# Editing a nanobody against a heavy-metal-associated domain

The target is a heavy-metal-associated domain-containing protein from Eubacteriales.

Target sequence: MTKYKIKIDGMGCQKCVDNVERAFAGDGRIKQYEVKVGEAIVECDLTKEELKDLIDDAGYDLETVEEIEKM

Starting nanobody, numbered sequentially along the chain: QVQLVETGGGSVQAGDSLTLSCAASERTDSFRAMGWYRQVPGKEREPVAALYFKADNTNYADSVEGRFTISRDNAKNTMYLRMSSLKPEDTAVYYCAAAGRGGRFREPNYWGQGTQVTVSS

All structures and binding changes described here are computed predictions, not laboratory measurements.

## 1. p.Asn57Phe

The p.Asn57Phe variant is predicted to lose much of the starting design's affinity. In the binder's CDR2, Asn57 rests against target Asn19 and hydrogen-bonds to the backbone of target Ala58. Phenylalanine is bulkier and cannot make that bond, which may be why no reliable binding arrangement emerges. The starting design remains the incumbent.

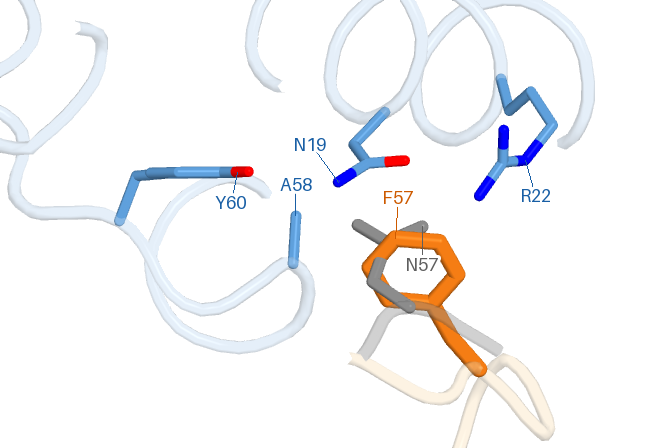
The p.Asn57Phe edit, with the old side chain in gray, the new one in orange, and target Asn19, Arg22, Ala58 and Tyr60 in blue. Only one of the repeated predictions is pictured each time, with dashes for its possible hydrogen bonds; the text counts only contacts that most of the models share.

## 2. p.Asn57Lys

For predicted binding, p.Asn57Lys is detrimental, and the incumbent stays. Lysine can donate hydrogen bonds, yet this variant has no dependable placement either. Its long, charged side chain probably fits poorly where the short amide meets target Asn19 and Ala58.

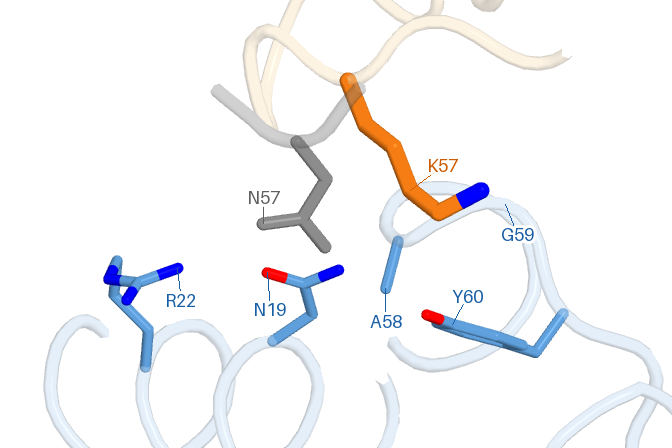
The p.Asn57Lys edit beside target Asn19, Arg22, Ala58, Gly59 and Tyr60.

## 3. p.Asn59Met and p.Arg104Gln

Together, p.Asn59Met and p.Arg104Gln are predicted to enhance affinity over the incumbent. In CDR2, Asn59 only grazes the target, whereas Met59 lies against target Gly59 and Tyr60. In CDR3, Arg104 forms salt bridges with target Asp56 and Asp61 but sits near the like charge of target Lys52. Neutral Gln104 instead hydrogen-bonds to target Asp56 and to the backbones of Asp56 and Tyr60. Binder Lys54 also ceases to lie near target Arg29.

Better packing, new hydrogen bonds and less repulsion may all contribute, but neither edit is tested alone. Both are carried forward.

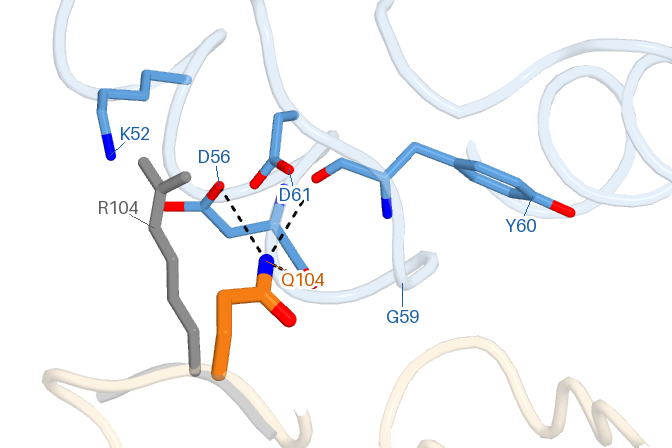
The p.Arg104Gln edit beside target Lys52, Asp56, Gly59, Tyr60 and Asp61.

## 4. p.Asn57Ser

The p.Asn57Ser variant is expected to bind far more weakly than the new incumbent. There, binder Asn57 hydrogen-bonds to target Arg22 in addition to contacting Asn19 and Ala58. Serine is polar but probably too short to span these partners, and the modelled complex becomes uncertain.

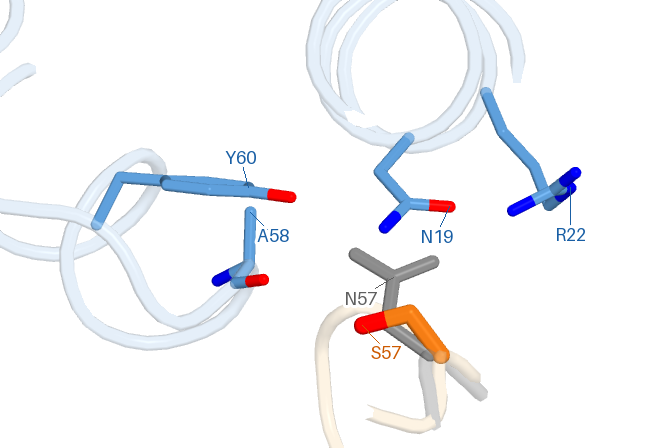
The p.Asn57Ser variant laid onto the incumbent's pose, with target Asn19, Arg22, Ala58 and Tyr60.

## 5. p.Tyr52Leu

As far as modelled binding goes, p.Tyr52Leu is strongly detrimental. Tyr52 of CDR2 lies across target Asp57, Ala58 and Gly59, where a helix gives way to a loop. With leucine, the binder finds no convincing position, suggesting that a branched side chain cannot cover this surface as the flat ring does.

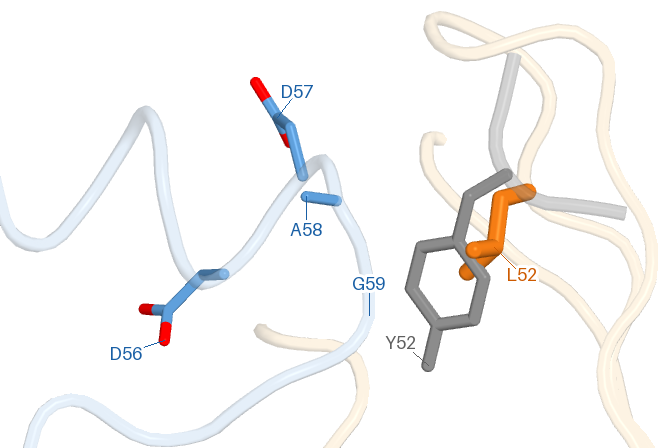
The p.Tyr52Leu edit beside target Asp56, Asp57, Ala58 and Gly59.

## 6. p.Arg32Gln and p.Gln104His

Compared with the incumbent, p.Arg32Gln with p.Gln104His is predicted to reduce affinity sharply. Arg32 of CDR1 forms salt bridges with target Asp53, Asp56 and Asp57, which neutral glutamine cannot do. Histidine may also miss the hydrogen bonds that binder Gln104 makes to target Asp56 and Tyr60. No reliable complex results, and the two effects cannot be separated.

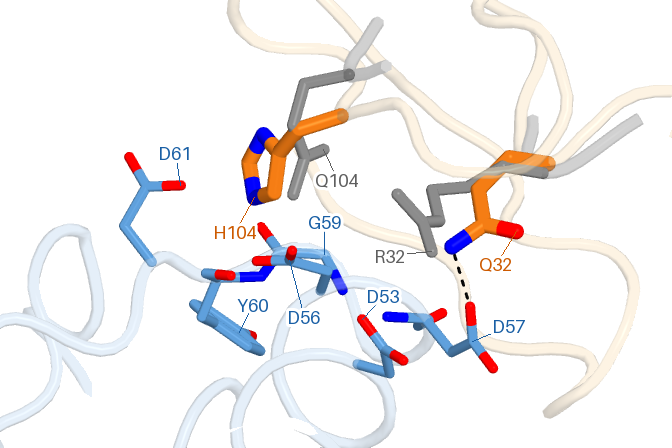
The p.Arg32Gln and p.Gln104His edits beside target Asp53, Asp56, Asp57, Tyr60 and Asp61.

## 7. p.Asn57Leu and p.Arg106Met

The variant carrying p.Asn57Leu and p.Arg106Met is predicted to lose a great deal of affinity. Leucine is close in size to binder Asn57 but cannot hydrogen-bond to target Arg22 or Ala58. In CDR3, methionine removes the charge that pairs Arg106 with target Asp61. Either loss could explain why the binder cannot be placed with confidence.

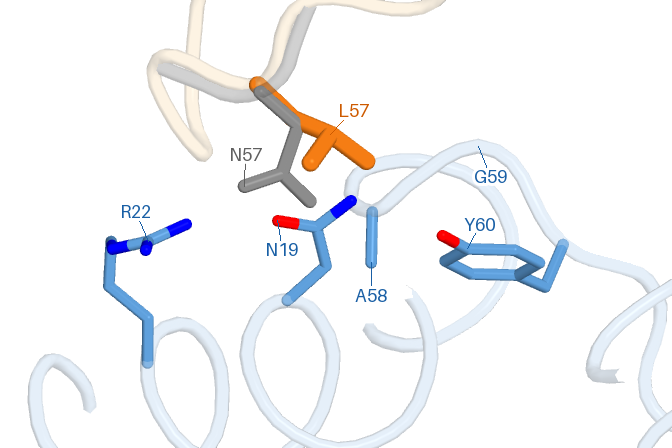
The p.Asn57Leu edit laid onto the incumbent's pose, with target Asn19, Arg22, Ala58, Gly59 and Tyr60.

## 8. p.Arg32Ile

For computed binding, p.Arg32Ile is highly detrimental. Binder Arg32 both pairs with the target's acidic helix and presses against its Asp56 and Asp57. Isoleucine offers neither the charge nor the reach, and the docking becomes uncertain. This single edit suggests that nonpolar bulk cannot stand in for those salt bridges.

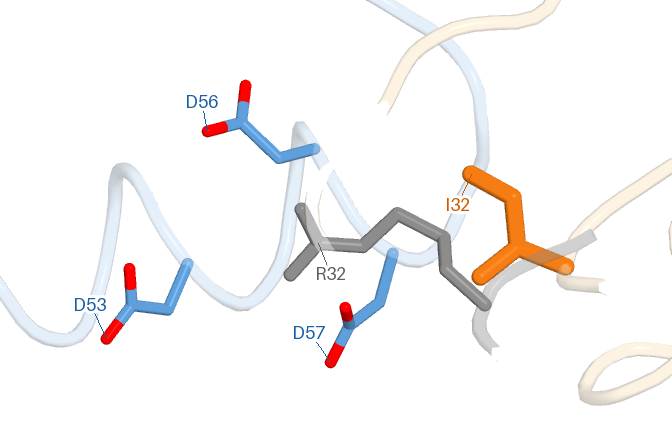
The p.Arg32Ile edit beside target Asp53, Asp56 and Asp57.

## 9. p.Tyr52Val and p.Asn57Arg

Combining p.Tyr52Val and p.Asn57Arg is predicted to reduce affinity far below the incumbent's. Valine removes the ring covering target Asp57 to Gly59, while arginine puts a long cation where the binder's amide bonds to target Arg22. Lost packing and repulsion are both plausible, but there is no trustworthy pose to check them against.

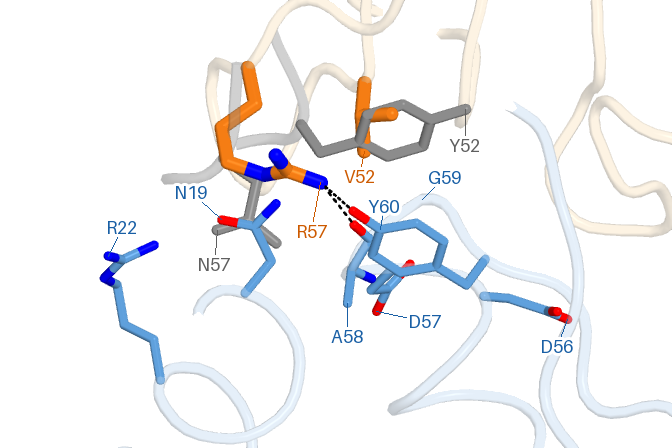
The p.Tyr52Val and p.Asn57Arg edits beside target Asn19, Arg22 and Asp56 through Tyr60.

## 10. p.Thr58Glu and p.Gln104Val

The variant with p.Thr58Glu and p.Gln104Val is expected to suffer a large loss of affinity. Binder Thr58 has a backbone hydrogen bond with target Lys15, which glutamate could in principle keep. Valine cannot reproduce the side-chain bonds of Gln104 to target Asp56 and Tyr60. That is a possible cause, although the complex is poorly defined and neither edit is isolated.

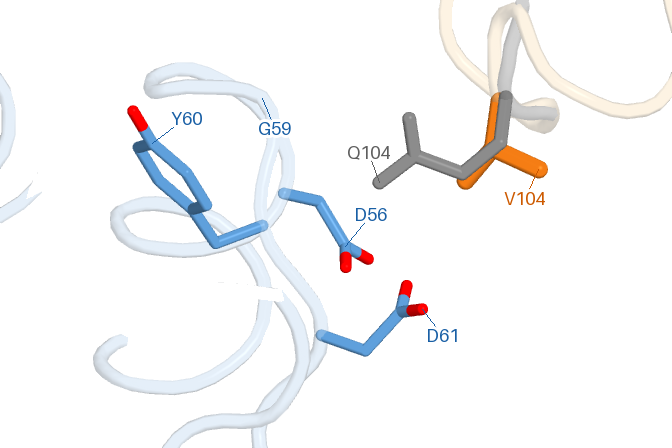
The p.Gln104Val edit beside target Asp56, Gly59, Tyr60 and Asp61.

## 11. p.Asn57Gln and p.Met59Asn

In terms of predicted binding, p.Asn57Gln with p.Met59Asn is very detrimental. Glutamine keeps the amide but extends it by one carbon, perhaps misaligning it with target Arg22 and Ala58. The reversion at binder position 59 gives up the methionine that lies against target Gly59 and Tyr60. No settled binding mode appears, and either edit may be responsible.

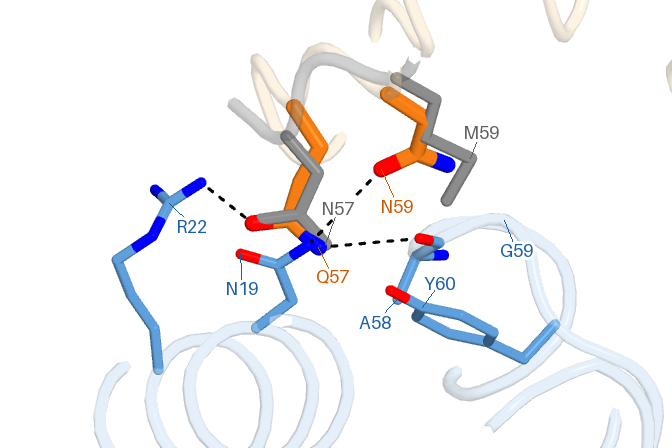
The p.Asn57Gln and p.Met59Asn edits beside target Asn19, Arg22, Ala58, Gly59 and Tyr60.

## 12. p.Asp56Gly

Relative to the incumbent, p.Asp56Gly is predicted to enhance affinity. Neither residue at this CDR2 position touches the target steadily, and binder Ala55 loses its contact with target Ala58, so the contacts do not explain the gain. Glycine may ease the loop's turn, or removing a negative charge may suit the acidic target surface. The edit is carried forward.

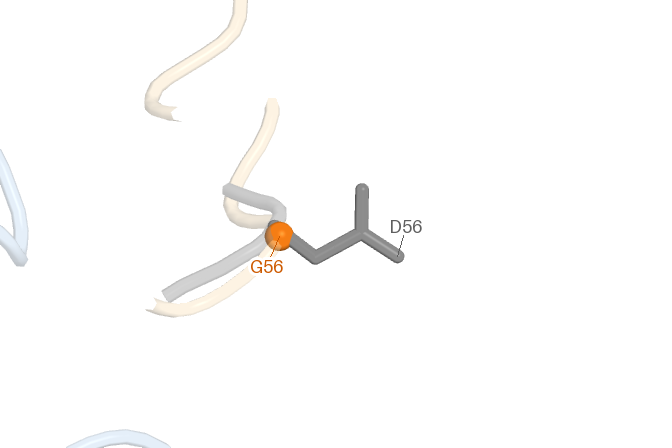
The binder's p.Asp56Gly edit, with no target residue close enough to be drawn.

## 13. p.Arg106Tyr

The p.Arg106Tyr variant is predicted to bind much less tightly than the incumbent. The salt bridge from binder Arg106 to target Asp61 disappears, and the nanobody docks differently, with Tyr106 against target Arg22. The charge pair therefore seems to help set the binder's orientation.

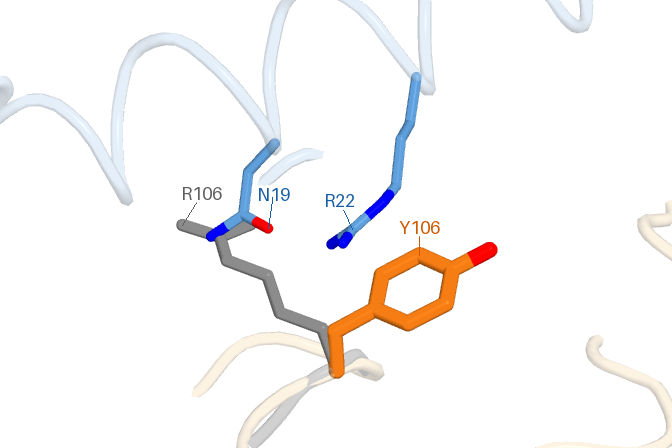
The p.Arg106Tyr edit, with the earlier binder laid onto the variant's pose, beside target Asn19 and Arg22.

## 14. p.Thr58Ile

As far as computed binding goes, p.Thr58Ile is roughly neutral. In this incumbent, binder Thr58 only brushes target Lys15 and Asn19, and isoleucine makes no lasting contact. The threonine side chain apparently contributes little, and the incumbent stays unchanged.

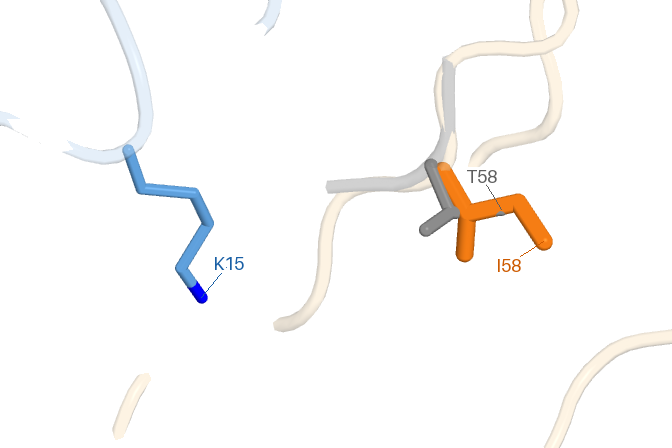
The p.Thr58Ile edit beside target Lys15.

## 15. p.Tyr52Arg

Compared with the incumbent, p.Tyr52Arg is predicted to reduce affinity greatly. Although binder Tyr52 touches target Asp57 as well as Ala58 and Gly59, a positive charge here yields no credible complex. As with leucine, the likely deficit is the flat aromatic surface.

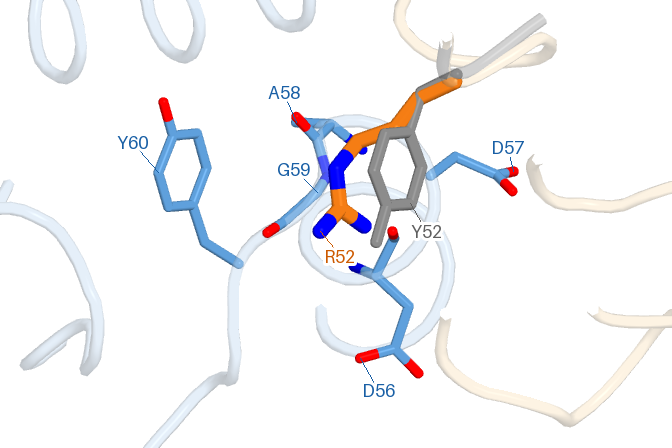
The p.Tyr52Arg variant laid onto the incumbent's pose, with target Asp56 through Tyr60.

## 16. p.Ala55Tyr

The p.Ala55Tyr variant is expected to gain affinity. Ala55 of CDR2 contacts only target Ala23. Tyrosine keeps that contact, reaches target Leu54 and Asp57, and hydrogen-bonds to target Asp27. Binder Thr58 also gains a backbone hydrogen bond with target Asn19. These additions appear to outweigh the renewed approach of binder Lys54 to the like charge of target Arg29. This variant becomes the incumbent.

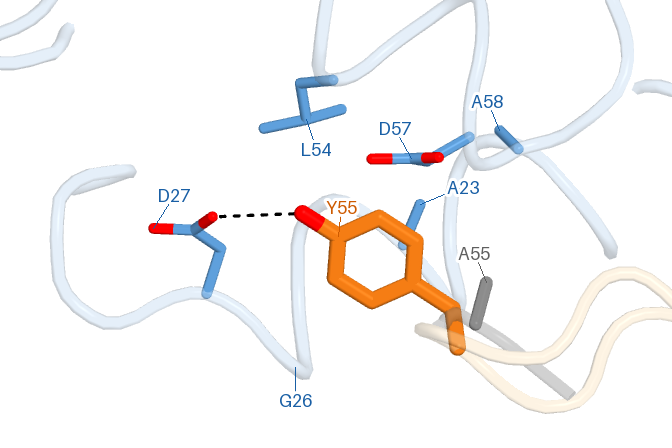
The p.Ala55Tyr edit beside target Ala23, Gly26, Asp27, Leu54, Asp57 and Ala58.

## 17. p.Tyr55Thr and p.Arg106Tyr

For modelled binding, p.Tyr55Thr with p.Arg106Tyr is severely detrimental. Threonine is probably too short to reach target Asp27 and Leu54, the charge facing target Asp61 is gone, and the binder's placement is unresolved. Because p.Arg106Tyr alone is damaging in variant 13, the cost of threonine itself is unknown. The incumbent stands.

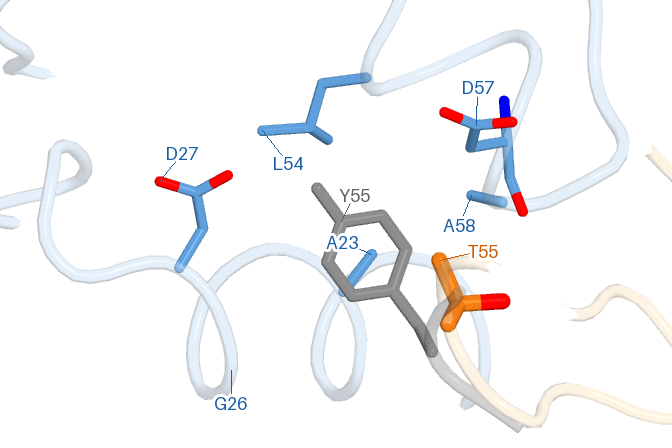
The p.Tyr55Thr edit laid onto the incumbent's pose, with target Ala23, Asp27, Leu54 and Asp57.

## The resulting design and the target's preferences

The best design is variant 16, which carries p.Ala55Tyr, p.Asp56Gly, p.Asn59Met and p.Arg104Gln. It is predicted to bind far better than the starting nanobody, with moderate confidence in the modelled interface.

Final sequence: QVQLVETGGGSVQAGDSLTLSCAASERTDSFRAMGWYRQVPGKEREPVAALYFKYGNTMYADSVEGRFTISRDNAKNTMYLRMSSLKPEDTAVYYCAAAGRGGQFREPNYWGQGTQVTVSS

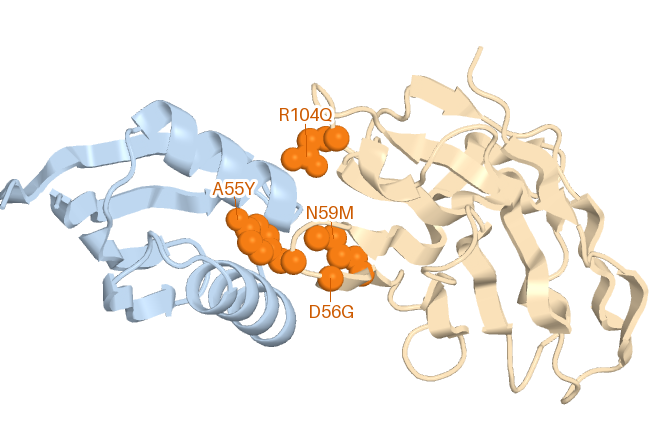
The whole final complex, with the target in pale blue, the binder in pale orange and the side chains that differ from the start as orange spheres.

The predictions favor a binder that meets the target's acidic residues with well-placed arginines: Arg32 against target Asp53, Asp56 and Asp57, and Arg106 against target Asp61. In CDR2 they favor the aromatic ring of Tyr52 over target Asp57 to Gly59, and a tyrosine at position 55 that spans two target helices and bonds to target Asp27. Binder position 57 appears to need asparagine's short amide, since every variant replacing it fares worse.

Binder Met59, which supplies nonpolar packing, and Gln104, a neutral partner for the target backbone, are favored as a pair. Glycine is preferred to aspartate at binder position 56, while position 58 tolerates isoleucine. The salt bridge from framework Glu65 to target Lys15 remains untested.

The predictions disfavor removing the charge at binder position 32 or 106, exchanging the ring at 52 for an aliphatic or cationic side chain, and changing the length or polarity of the side chain at 57.